# Mutating an antibody Fv against a LuxR C-terminal-related transcriptional regulator

The target, a LuxR C-terminal-related transcriptional regulator from Actinomycetes: MVIDPRVARAALRHDPPAPAPPPSAEDPQLAVLTPAEREVAVLVAQGLTNREIAARMVLAKGTVKNDVSALLRKIGSGNHTALALALDRLLRAQP

The starting Fv, with its heavy chain (HC) and light chain (LC) each numbered sequentially: VH: QVQLVQSGAEVKKPGESVKVSCKASGYTFTNANVHWVRQAPGQGLEWMGWIDLKDGNPQYNEKFKGRVTITADKSTSTAYMELSSLRSEDTAVYYCARTTHADEYWGQGTTVTVSS VL: DIQMTQSPSSLSASVGDRVTITCKASQNVWSELAWYQQKPGKAPKLLISSANYLESGVPSRFSGSGSGTDFTLTISSLQPEDFATYFCQQEDSDPYTFGQGTKVEIK

Here is the predicted structure of the unmutated complex.
């Protein structure tokens, strides 16, 4: 059985140059975050409101608030503004 | 259009519990939250807590922690709030509010009266 | 808890007036601020989210502004259906506290 060269080439075209995955050596504060919390953290660091994050991730607004509240506790910030600044600093410091 | 229908008015004595229901008509929704907000007569609004329908996990205002239980039943599209150890200052209208990424709907309110 | 203080507690106004209601947070809430309208015997209705985002179906005479700790709801030309009580709510961190309300009455 011979595989069609066009099928093989289509598989190669669906393998775009991927950005390198993040290094495994990460800040301990970021390491305690769940995958969902990490996705929200990136958007918080970009200055998005909970409404904007909810729309982007297609999550209910309260789900986003819950993740932000978890970030506030885990990062140790008192409010959304302090959290955004702290997360921006932490994410920039990643190797 | 989504409608939230709450259970009827309740009259309770101090020390009893009340369980208020909030049924969504006409659809099933997985990425939604249900909040509970109360309003004492002539007073402002007080957030009690919420449940994330995606994973069934509730969060509570610490003021009510230990007395409030928020649950949901996806098969009936109904959320519940149970408040125990009732006091006269728990006399209020209790609202449910269901939120998505784009929309927010409120129930009609449930009057709970706590009197000796 | 974040305290939300509204000013004024009540006001009297005539149809056509410009009405301004303020809300002050005890700490920075970013732009995580909502405004609600409530008529007697009715559930609250969300007017504005994220400090300045006008919700669908809300008349354009309503607007919100501010960030951080100081927020304003403005009704540019008061209509008969706007006589109600207005509440702010911070949505930055739990518990998601409401202001005490501002009652807008017909003069």
């Amino acid at each position: 059985m011979v595989i069609d060269p066009r099928v093989a080439r289509a598989a190669l075209r669906h393998d775009p140059p991927a950005p390198a995955p993040p290094p495994s050596a990460e800040d301990p504060q970021l390491a305690v975050l769940t995958p969902a919390e990490r996705e929200v953290a990136v958007l918080v660091a970009q200055g998005l409101t909970n409404r904007e994050i909810a729309a982007r991730m297609v999550l209910a607004k309260g789900t986003v608030k819950n993740d932000v509240s978890a970030l506030l506790r885990k990062i140790g910030s008192g409010n959304h503004t302090a959290l955004a600044l702290a997360l921006d600093r932490l994410l920039r410091a990643q190797p | 259009q989504v409608q939230l229908v709450q259970s009827g008015a309740e009259v309770k004595k101090p020390g009893e519990s009340v369980k208020v229901s909030c049924k969504a008509s006409g659809y099933t929704f997985t990425n939604a939250n249900v909040h509970w907000v109360r309003q004492a007569p002539g007073q402002g609004l007080e957030w009690m807590g919420w449940i994330d329908l995606k994973d069934g996990n509730p969060q509570y205002n610490e003021k009510f922690k230990g007395r409030v239980t928020i649950t949901a039943d996806k098969s009936t599209s109904t959320a519940y709030m149970e408040l125990s150890s009732l006091r006269s200052e728990d006399t209020a209208v209790y609202y449910c509010a269901r939120t998505t990424h784009a929309d927010e709907y409120w129930g009609q309110g449930t009057t709970v009266t706590v009197s000796s | 808890d974040i305290q939300m203080t509204q000013s004024p507690s009540s006001l009297s106004a005539s149809v056509g007036d410009r009405v301004t209601i303020t809300c002050k947070a005890s700490q920075n809430v970013w732009s995580e601020l909502a405004w609600y309208q409530q008529k007697p015997g009715k559930a609250p209705k969300l007017l504005i989210s994220s400090a300045n985002y006008l919700e669908s179906g809300v008349p354009s005479r309503f607007s919100g502004s501010g960030s951080g700790t100081d927020f304003t709801l403005t009704i540019s030309s008061l209509q008969p259906e706007d006589f109600a009580t207005y509440f702010c709510q911070q949505e930055d961190s739990d518990p998601y506290t409401f202001g005490q309300g501002t009652k807008v009455e017909i003069k």

All structures and binding effects described here come from calculation rather than measurement.

## Candidate 1: HC T99D and LC E91D

With HC T99D and LC E91D, predicted affinity is essentially unchanged. HC T99, in CDR-H3, only grazes target A60 and G62, whereas aspartate forms a salt bridge with target K61 and a hydrogen bond to the backbone of target G62. In CDR-L3, the shorter acid at LC 91 keeps the salt bridge to target K65, while its backbone hydrogen bond moves from target N50 to K65.

The Fv also settles differently, with LC W30 leaving target G47 and H80 for G78 and N79. These rearrangements may offset the new charge pair. The starting design remains the parent sequence.

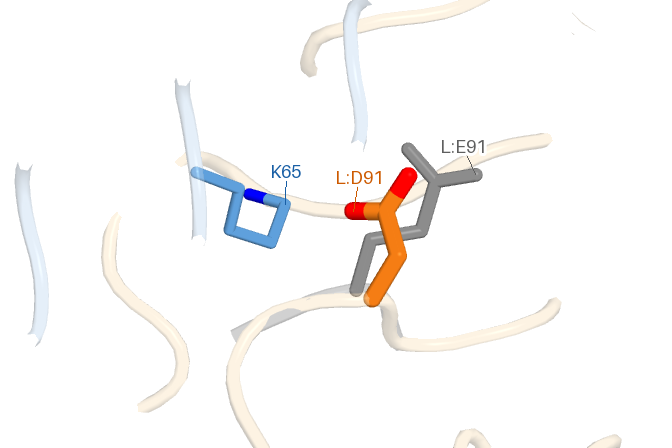
LC E91D beside target K65, with the old binder overlaid on the new pose, the old side chain in gray, the new one in orange and the target in blue. In every panel, a dashed line is a polar contact in that particular model; a bond that most other predictions lack is treated as absent in the text.

## Candidate 2: HC N33L, LC S49T and LC D94N

The combination of HC N33L, LC S49T and LC D94N is strongly disfavored by the calculation. No reliable binding geometry emerges, so only the old contacts can be read. HC N33, in CDR-H1, lies against target A60 and G62 and hydrogen bonds to the G62 and T63 backbone and the T63 side chain. LC D94 hydrogen bonds to target S69, and framework residue LC S49 is at the fringe of target R51.

Leucine cannot reproduce the polar contacts of HC N33, making it a plausible cause, though the mutations are not separated. None is kept.

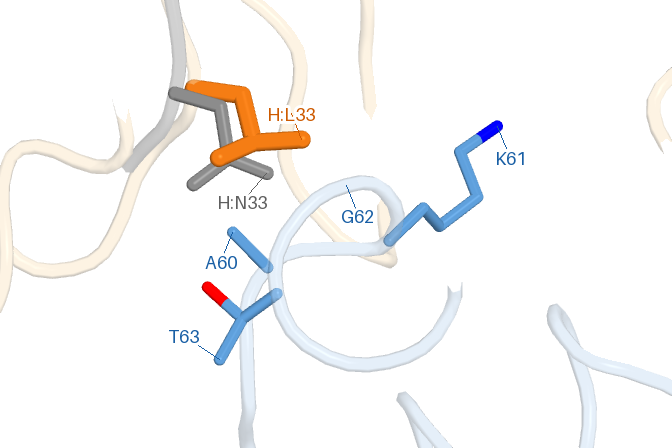
HC N33L near target A60, K61, G62 and T63, with the variant overlaid on the earlier design's pose.

## Candidate 3: LC S49R and LC D94G

LC S49R with LC D94G performs on a par with the parent sequence in silico. Arginine at LC 49 finds no lasting partner, and glycine at LC 94 gives up the hydrogen bond to target S69. As the Fv repositions, LC E91 gains a salt bridge with target K61 and HC K54 meets target L59, perhaps compensating. The S69 bond appears dispensable in this setting, and the parent sequence stays.

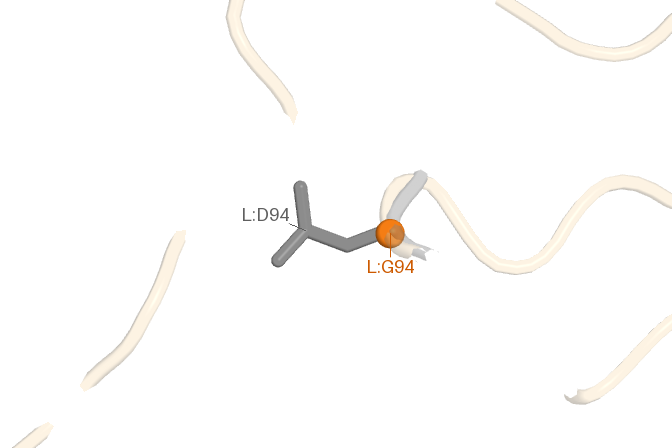
LC D94G, with the old binder overlaid on the new pose and no target residue near enough to draw.

## Candidate 4: LC S31V

The LC S31V variant is predicted to bind more tightly. Serine and valine at this CDR-L1 position both make only glancing contact with target T49, so the direct contact does not explain the gain. Next door, LC W30 now rests against T49, while LC E32 loses its packing with target H80. The branched valine may help seat the tryptophan. LC V31 enters the parent sequence.

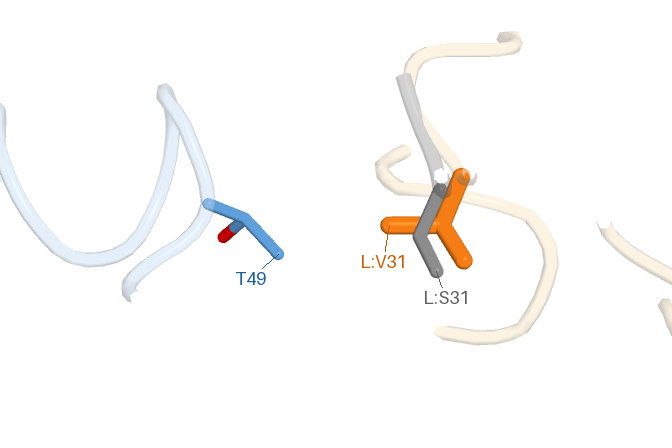
LC S31V next to target T49.

## Candidate 5: LC N28Y and LC E91D

Predicted affinity rises with LC N28Y and LC E91D. In the current parent sequence, LC N28 of CDR-L1 only skims target N79 and T81, and tyrosine brings a broad ring that lies against N79. LC D91 retains the packing and salt bridge with target K65 but drops the backbone hydrogen bond to target N50.

Elsewhere, HC H101 gains contact with target L59, and LC W30 loses target G47 and L48. The tyrosine's added surface is a reasonable explanation, but neither mutation is tested alone. Both are carried forward.

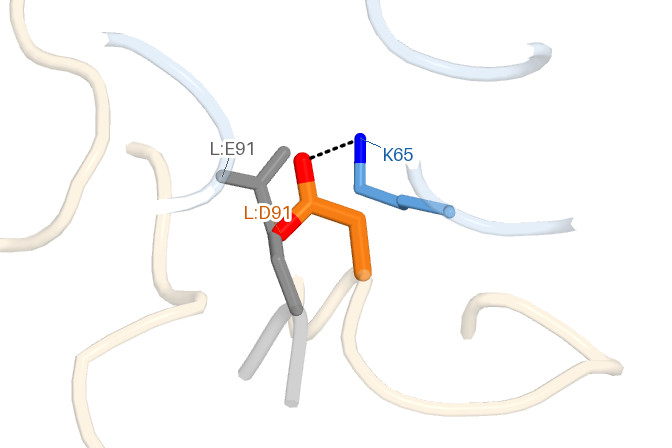
LC E91D next to target K65.

## Candidate 6: LC D91L and LC Y96M

The calculation shows no clear preference between the parent sequence and LC D91L with LC Y96M. Leucine removes the salt bridge from LC 91 to target K65. Methionine at LC 96, also in CDR-L3, fits against that lysine more closely than the tyrosine does, and LC D94 takes over the salt bridge. This suggests that the acid serving K65 can come from more than one position in the loop. Neither mutation is adopted.

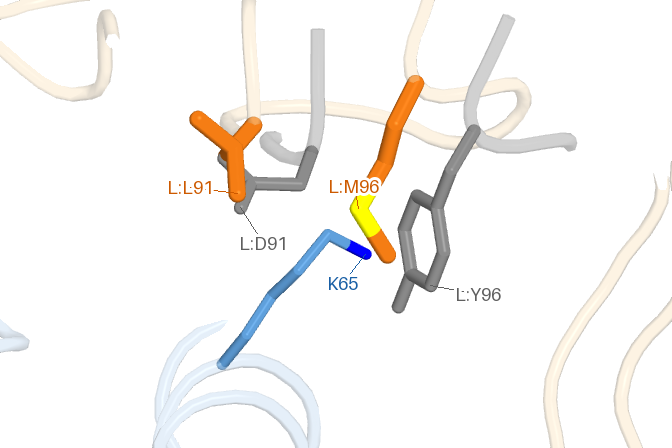
LC D91L and LC Y96M around target K65.

## Candidate 7: LC D92N

LC D92N leaves predicted affinity about where it is. Neither aspartate nor asparagine at this CDR-L3 position holds a persistent contact with the target in these models, so removing the charge seems to matter little here. The parent sequence keeps the aspartate.

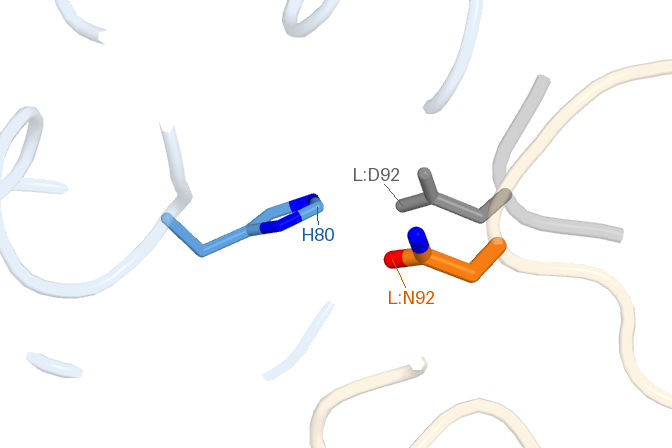
LC D92N near target H80.

## Candidate 8: HC A32Y

HC A32Y underperforms in silico. Alanine in CDR-H1 just brushes target A60, and the much larger tyrosine does no more. The only added contact is a distant one, between LC W30 and target P5. The contacts do not account for the loss, although a bulky ring could strain the loop that presents HC N33. Alanine is retained.

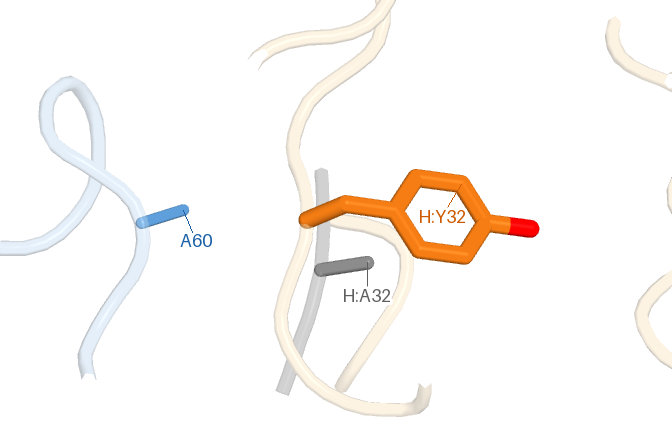
HC A32Y beside target A60.

## Candidate 9: HC K54R, HC H101Y and LC Y28N

Together, HC K54R, HC H101Y and LC Y28N are predicted to bind much more weakly. HC H101, in CDR-H3, nestles against target A55, V58 and L59. Tyrosine instead meets A54 and V58, and the Fv moves on the target. Hydrogen bonds from HC N31 to the target V58 backbone and from HC Q59 to target N66 disappear.

Arginine at HC 54, in CDR-H2, stays peripheral like the lysine, and LC N28 still reaches target N79. The larger ring at HC 101 may fit this small nonpolar patch poorly, but its share of the loss is uncertain. The parent sequence is unchanged.

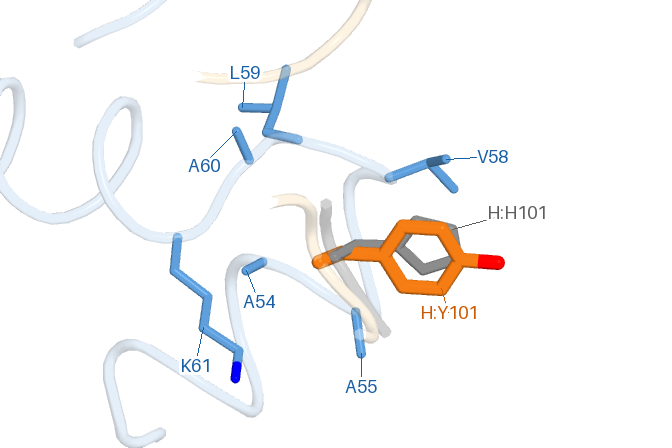
HC H101Y among target A54, A55, V58, L59, A60 and K61.

## Candidate 10: HC K54R, LC Y53M and LC D92N

The set of HC K54R, LC Y53M and LC D92N outperforms the parent sequence in silico. Where HC K54 only skirts target L59, arginine lies along target T63 and forms a salt bridge with target D67. Methionine at LC 53, in CDR-L2, preserves the tyrosine's packing against target R51. LC N92 now hydrogen bonds to the target G78 backbone and touches N79, which the aspartate does not do.

There are apparent costs: HC D52 loses its hydrogen bond to target T63 and comes close to the like charge of D67. Since LC D92N alone is neutral and HC K54R also occurs in the disfavored candidate 9, the benefit may depend on the combination. All three join the parent sequence.

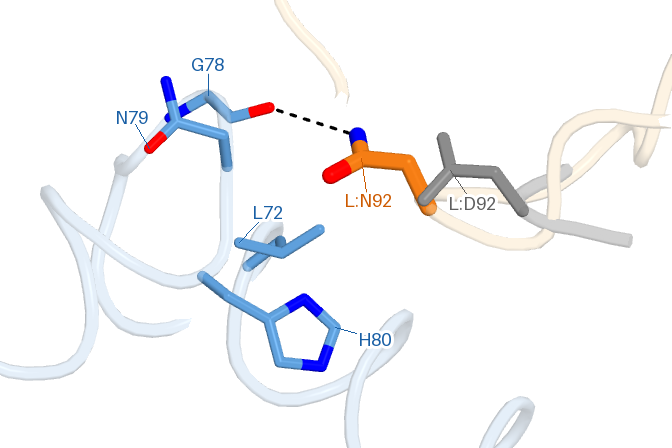
LC D92N with target L72, G78, N79 and H80.

## Candidate 11: HC T99V

Predicted affinity falls with HC T99V. The threonine now hydrogen bonds to the backbone of target K61 and G62. Valine is similar in shape but has no hydroxyl, and merely rests against K61. The salt bridge from HC R54 to target D67 also goes, and hydrogen bonds regained by HC N33 and HC D52 evidently do not compensate.

Aspartate, tolerated in candidate 1, also bonds to the G62 backbone, so this position seems to need a polar group. Threonine stays.

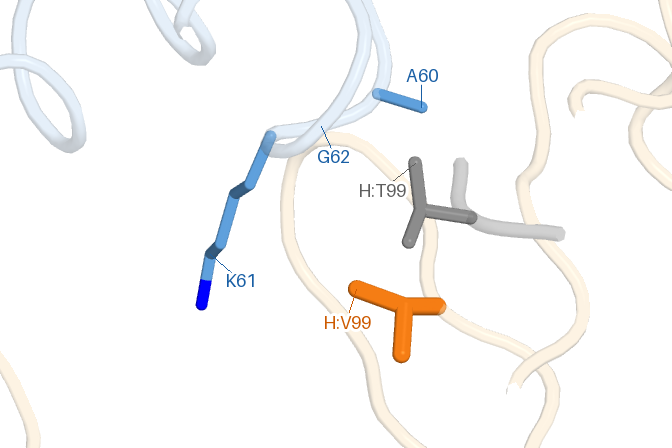
HC T99V against target A60, K61 and G62.

## Candidate 12: HC W50G

HC W50G is favored by the calculation. The CDR-H2 tryptophan covers target G62, T63 and N66 and hydrogen bonds to N66, while glycine offers no contact of its own. In its absence, HC D52 settles against target T63, HC Q59 against target N66, and HC N31 recovers its bond to the target V58 backbone.

HC D52 is no longer close to target D67, though HC R54 also loses its salt bridge there. One reading is that the large ring keeps its neighbors from fitting well, and that relieving crowding and repulsion outweighs the lost contacts. HC G50 becomes part of the parent sequence.

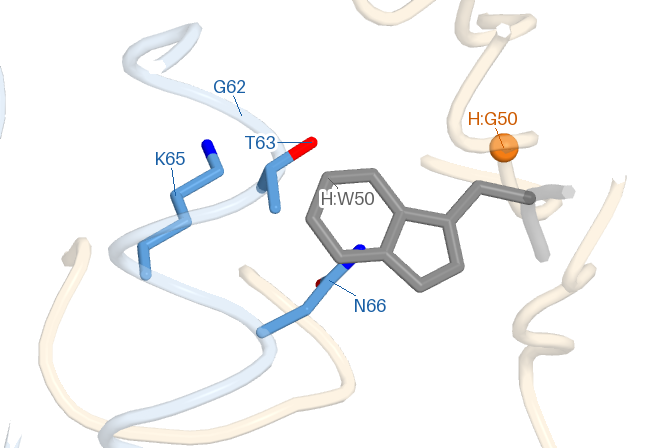
HC W50G facing target G62, T63, K65 and N66.

## Candidate 13: LC Y28A and LC N92T

With LC Y28A and LC N92T, the Fv is predicted to bind more weakly. Both original residues contact target N79, and LC N92 also hydrogen bonds to the target G78 backbone. Alanine falls short of the target, and threonine only brushes target S69 and L72. Releasing the G78–N79 loop probably explains the decline, despite new packing by LC Y96 against target N66 and S69. Both mutations are dropped.

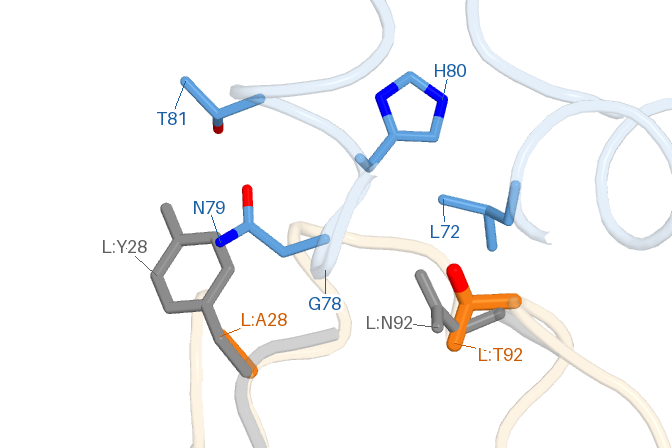
LC N92T and LC Y28A near target L72, G78, N79, H80 and T81.

## Candidate 14: HC D103N

HC D103N makes no appreciable difference in silico. This CDR-H3 aspartate sits at the edge of target K61 without forming a salt bridge, and asparagine is equally marginal. An acid that is merely near a lysine appears to contribute little. The parent sequence stands.

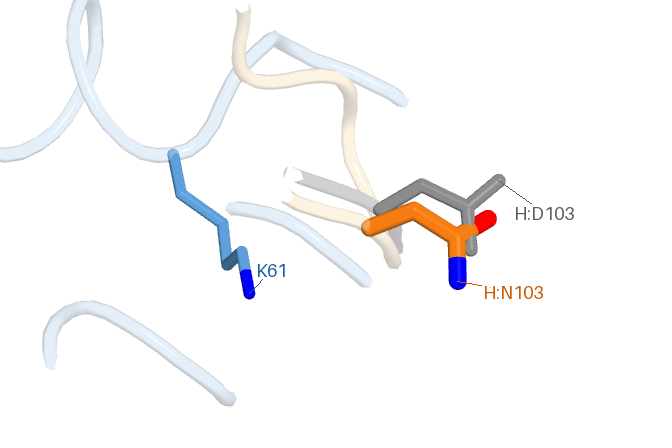
HC D103N near target K61.

## Candidate 15: LC Y28D and LC Y96D

Predicted affinity falls sharply with LC Y28D and LC Y96D. LC 28 trades target N79 for a contact with target V2. LC Y96 lies against target K65 and hydrogen bonds to the K65 and N66 backbone and the N66 side chain, and aspartate replaces all of this with a salt bridge to K65.

HC T99 also loses its bond to the target G62 backbone, and HC H101 leaves target L59. Because LC D91 already pairs with K65 in the parent sequence, another acid may be poor compensation for the lost rings. Both tyrosines are kept.

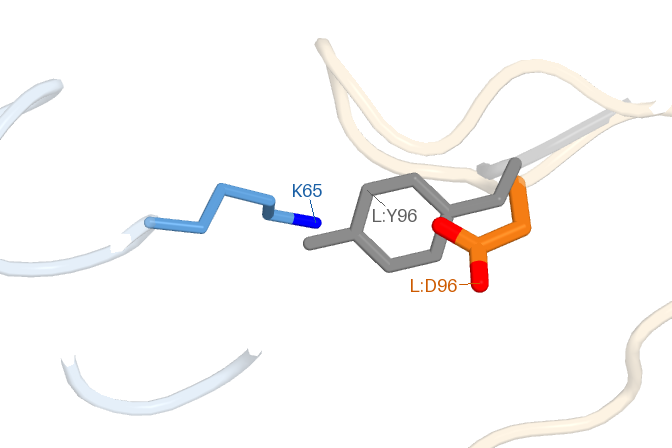
LC Y96D beside target K65, with the old binder overlaid on the new pose.

## Candidate 16: LC Y28N and LC D94L

The calculation disfavors LC Y28N with LC D94L. By now, LC D94 forms a salt bridge with target R73 and hydrogen bonds to target S69 through its side chain and backbone. Leucine keeps the backbone bond and leans on S69, but loses the other polar contacts. LC N28 still meets target N79, with a smaller side chain.

The lost salt bridge is a likely contributor. It is absent from the starting design, which could explain why LC D94G is tolerated in candidate 3. Neither mutation is carried forward.

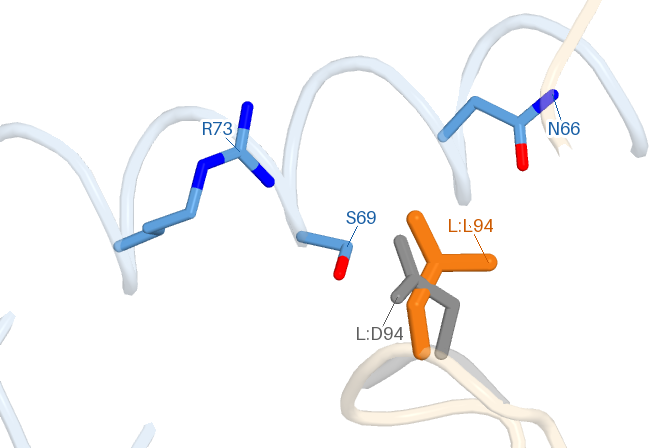
LC D94L with target N66, S69 and R73.

## Candidate 17: HC N33R and LC V31T

HC N33R with LC V31T underperforms by a wide margin in silico, and the complex cannot be modelled with confidence. HC N33 sits against target G62 and hydrogen bonds to target T63, in a space that may be too tight for arginine. Threonine at LC 31 is a modest change at the margin of target T49. The resemblance to candidate 2 points toward HC 33, although neither candidate isolates it. The parent sequence is retained.

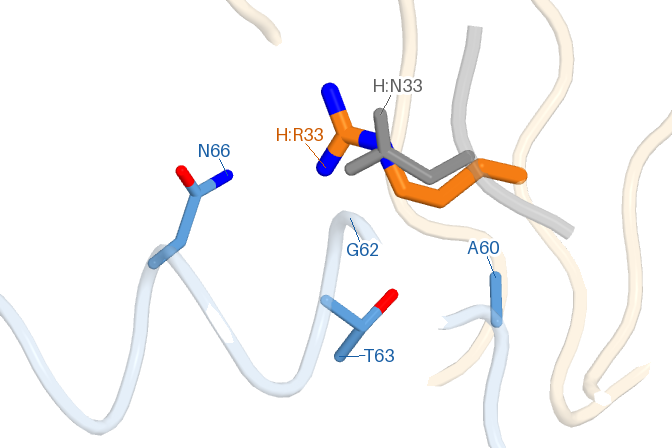
HC N33R near target A60, G62, T63 and N66.

## The final design

Candidate 12 is the best design overall, with a confidently modelled interface and much higher predicted affinity than the start. It carries HC W50G and K54R, and LC N28Y, S31V, Y53M, E91D and D92N.

Final sequence: VH: QVQLVQSGAEVKKPGESVKVSCKASGYTFTNANVHWVRQAPGQGLEWMGGIDLRDGNPQYNEKFKGRVTITADKSTSTAYMELSSLRSEDTAVYYCARTTHADEYWGQGTTVTVSS VL: DIQMTQSPSSLSASVGDRVTITCKASQYVWVELAWYQQKPGKAPKLLISSANMLESGVPSRFSGSGSGTDFTLTISSLQPEDFATYFCQQDNSDPYTFGQGTKVEIK

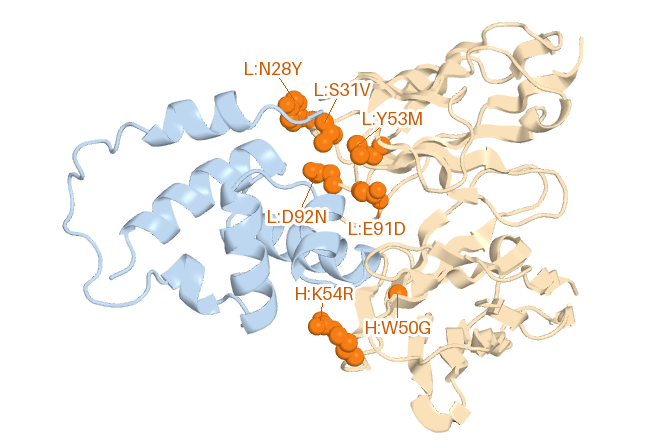
The whole final complex, with the target in pale blue, the binder in pale orange and side chains that differ from the start as orange spheres.

## What this target wants from a binder

Along target V58 to T63, the predictions favor compact polar residues. HC N31, T99 and T100 bond to the target backbone, HC N33 bonds to T63, and HC H101 covers V58 and L59. Nearby, glycine is preferred to tryptophan at HC 50.

The target's basic residues are met by acids in the final model: LC D91 pairs with K65, LC D94 with R73, and LC E55 with R51 and K61. LC Y96 adds packing and hydrogen bonds at target K65 and N66, although methionine is tolerated in an earlier combination.

At target G78 and N79, the favored designs place an aromatic ring at LC 28 and an amide at LC 92. Every candidate that replaces LC Y28 fares worse, always alongside other mutations. LC W30 and E32 hold target L48 to N50 and H80, with valine preferred to serine between them at LC 31.

The predictions argue against a bulky residue at HC 32 and against losing the polar group at HC 99. With less certainty, they also disfavor replacing HC N33, enlarging HC H101, making LC 94 nonpolar once it pairs with target R73, or trading LC Y96 for an extra acid.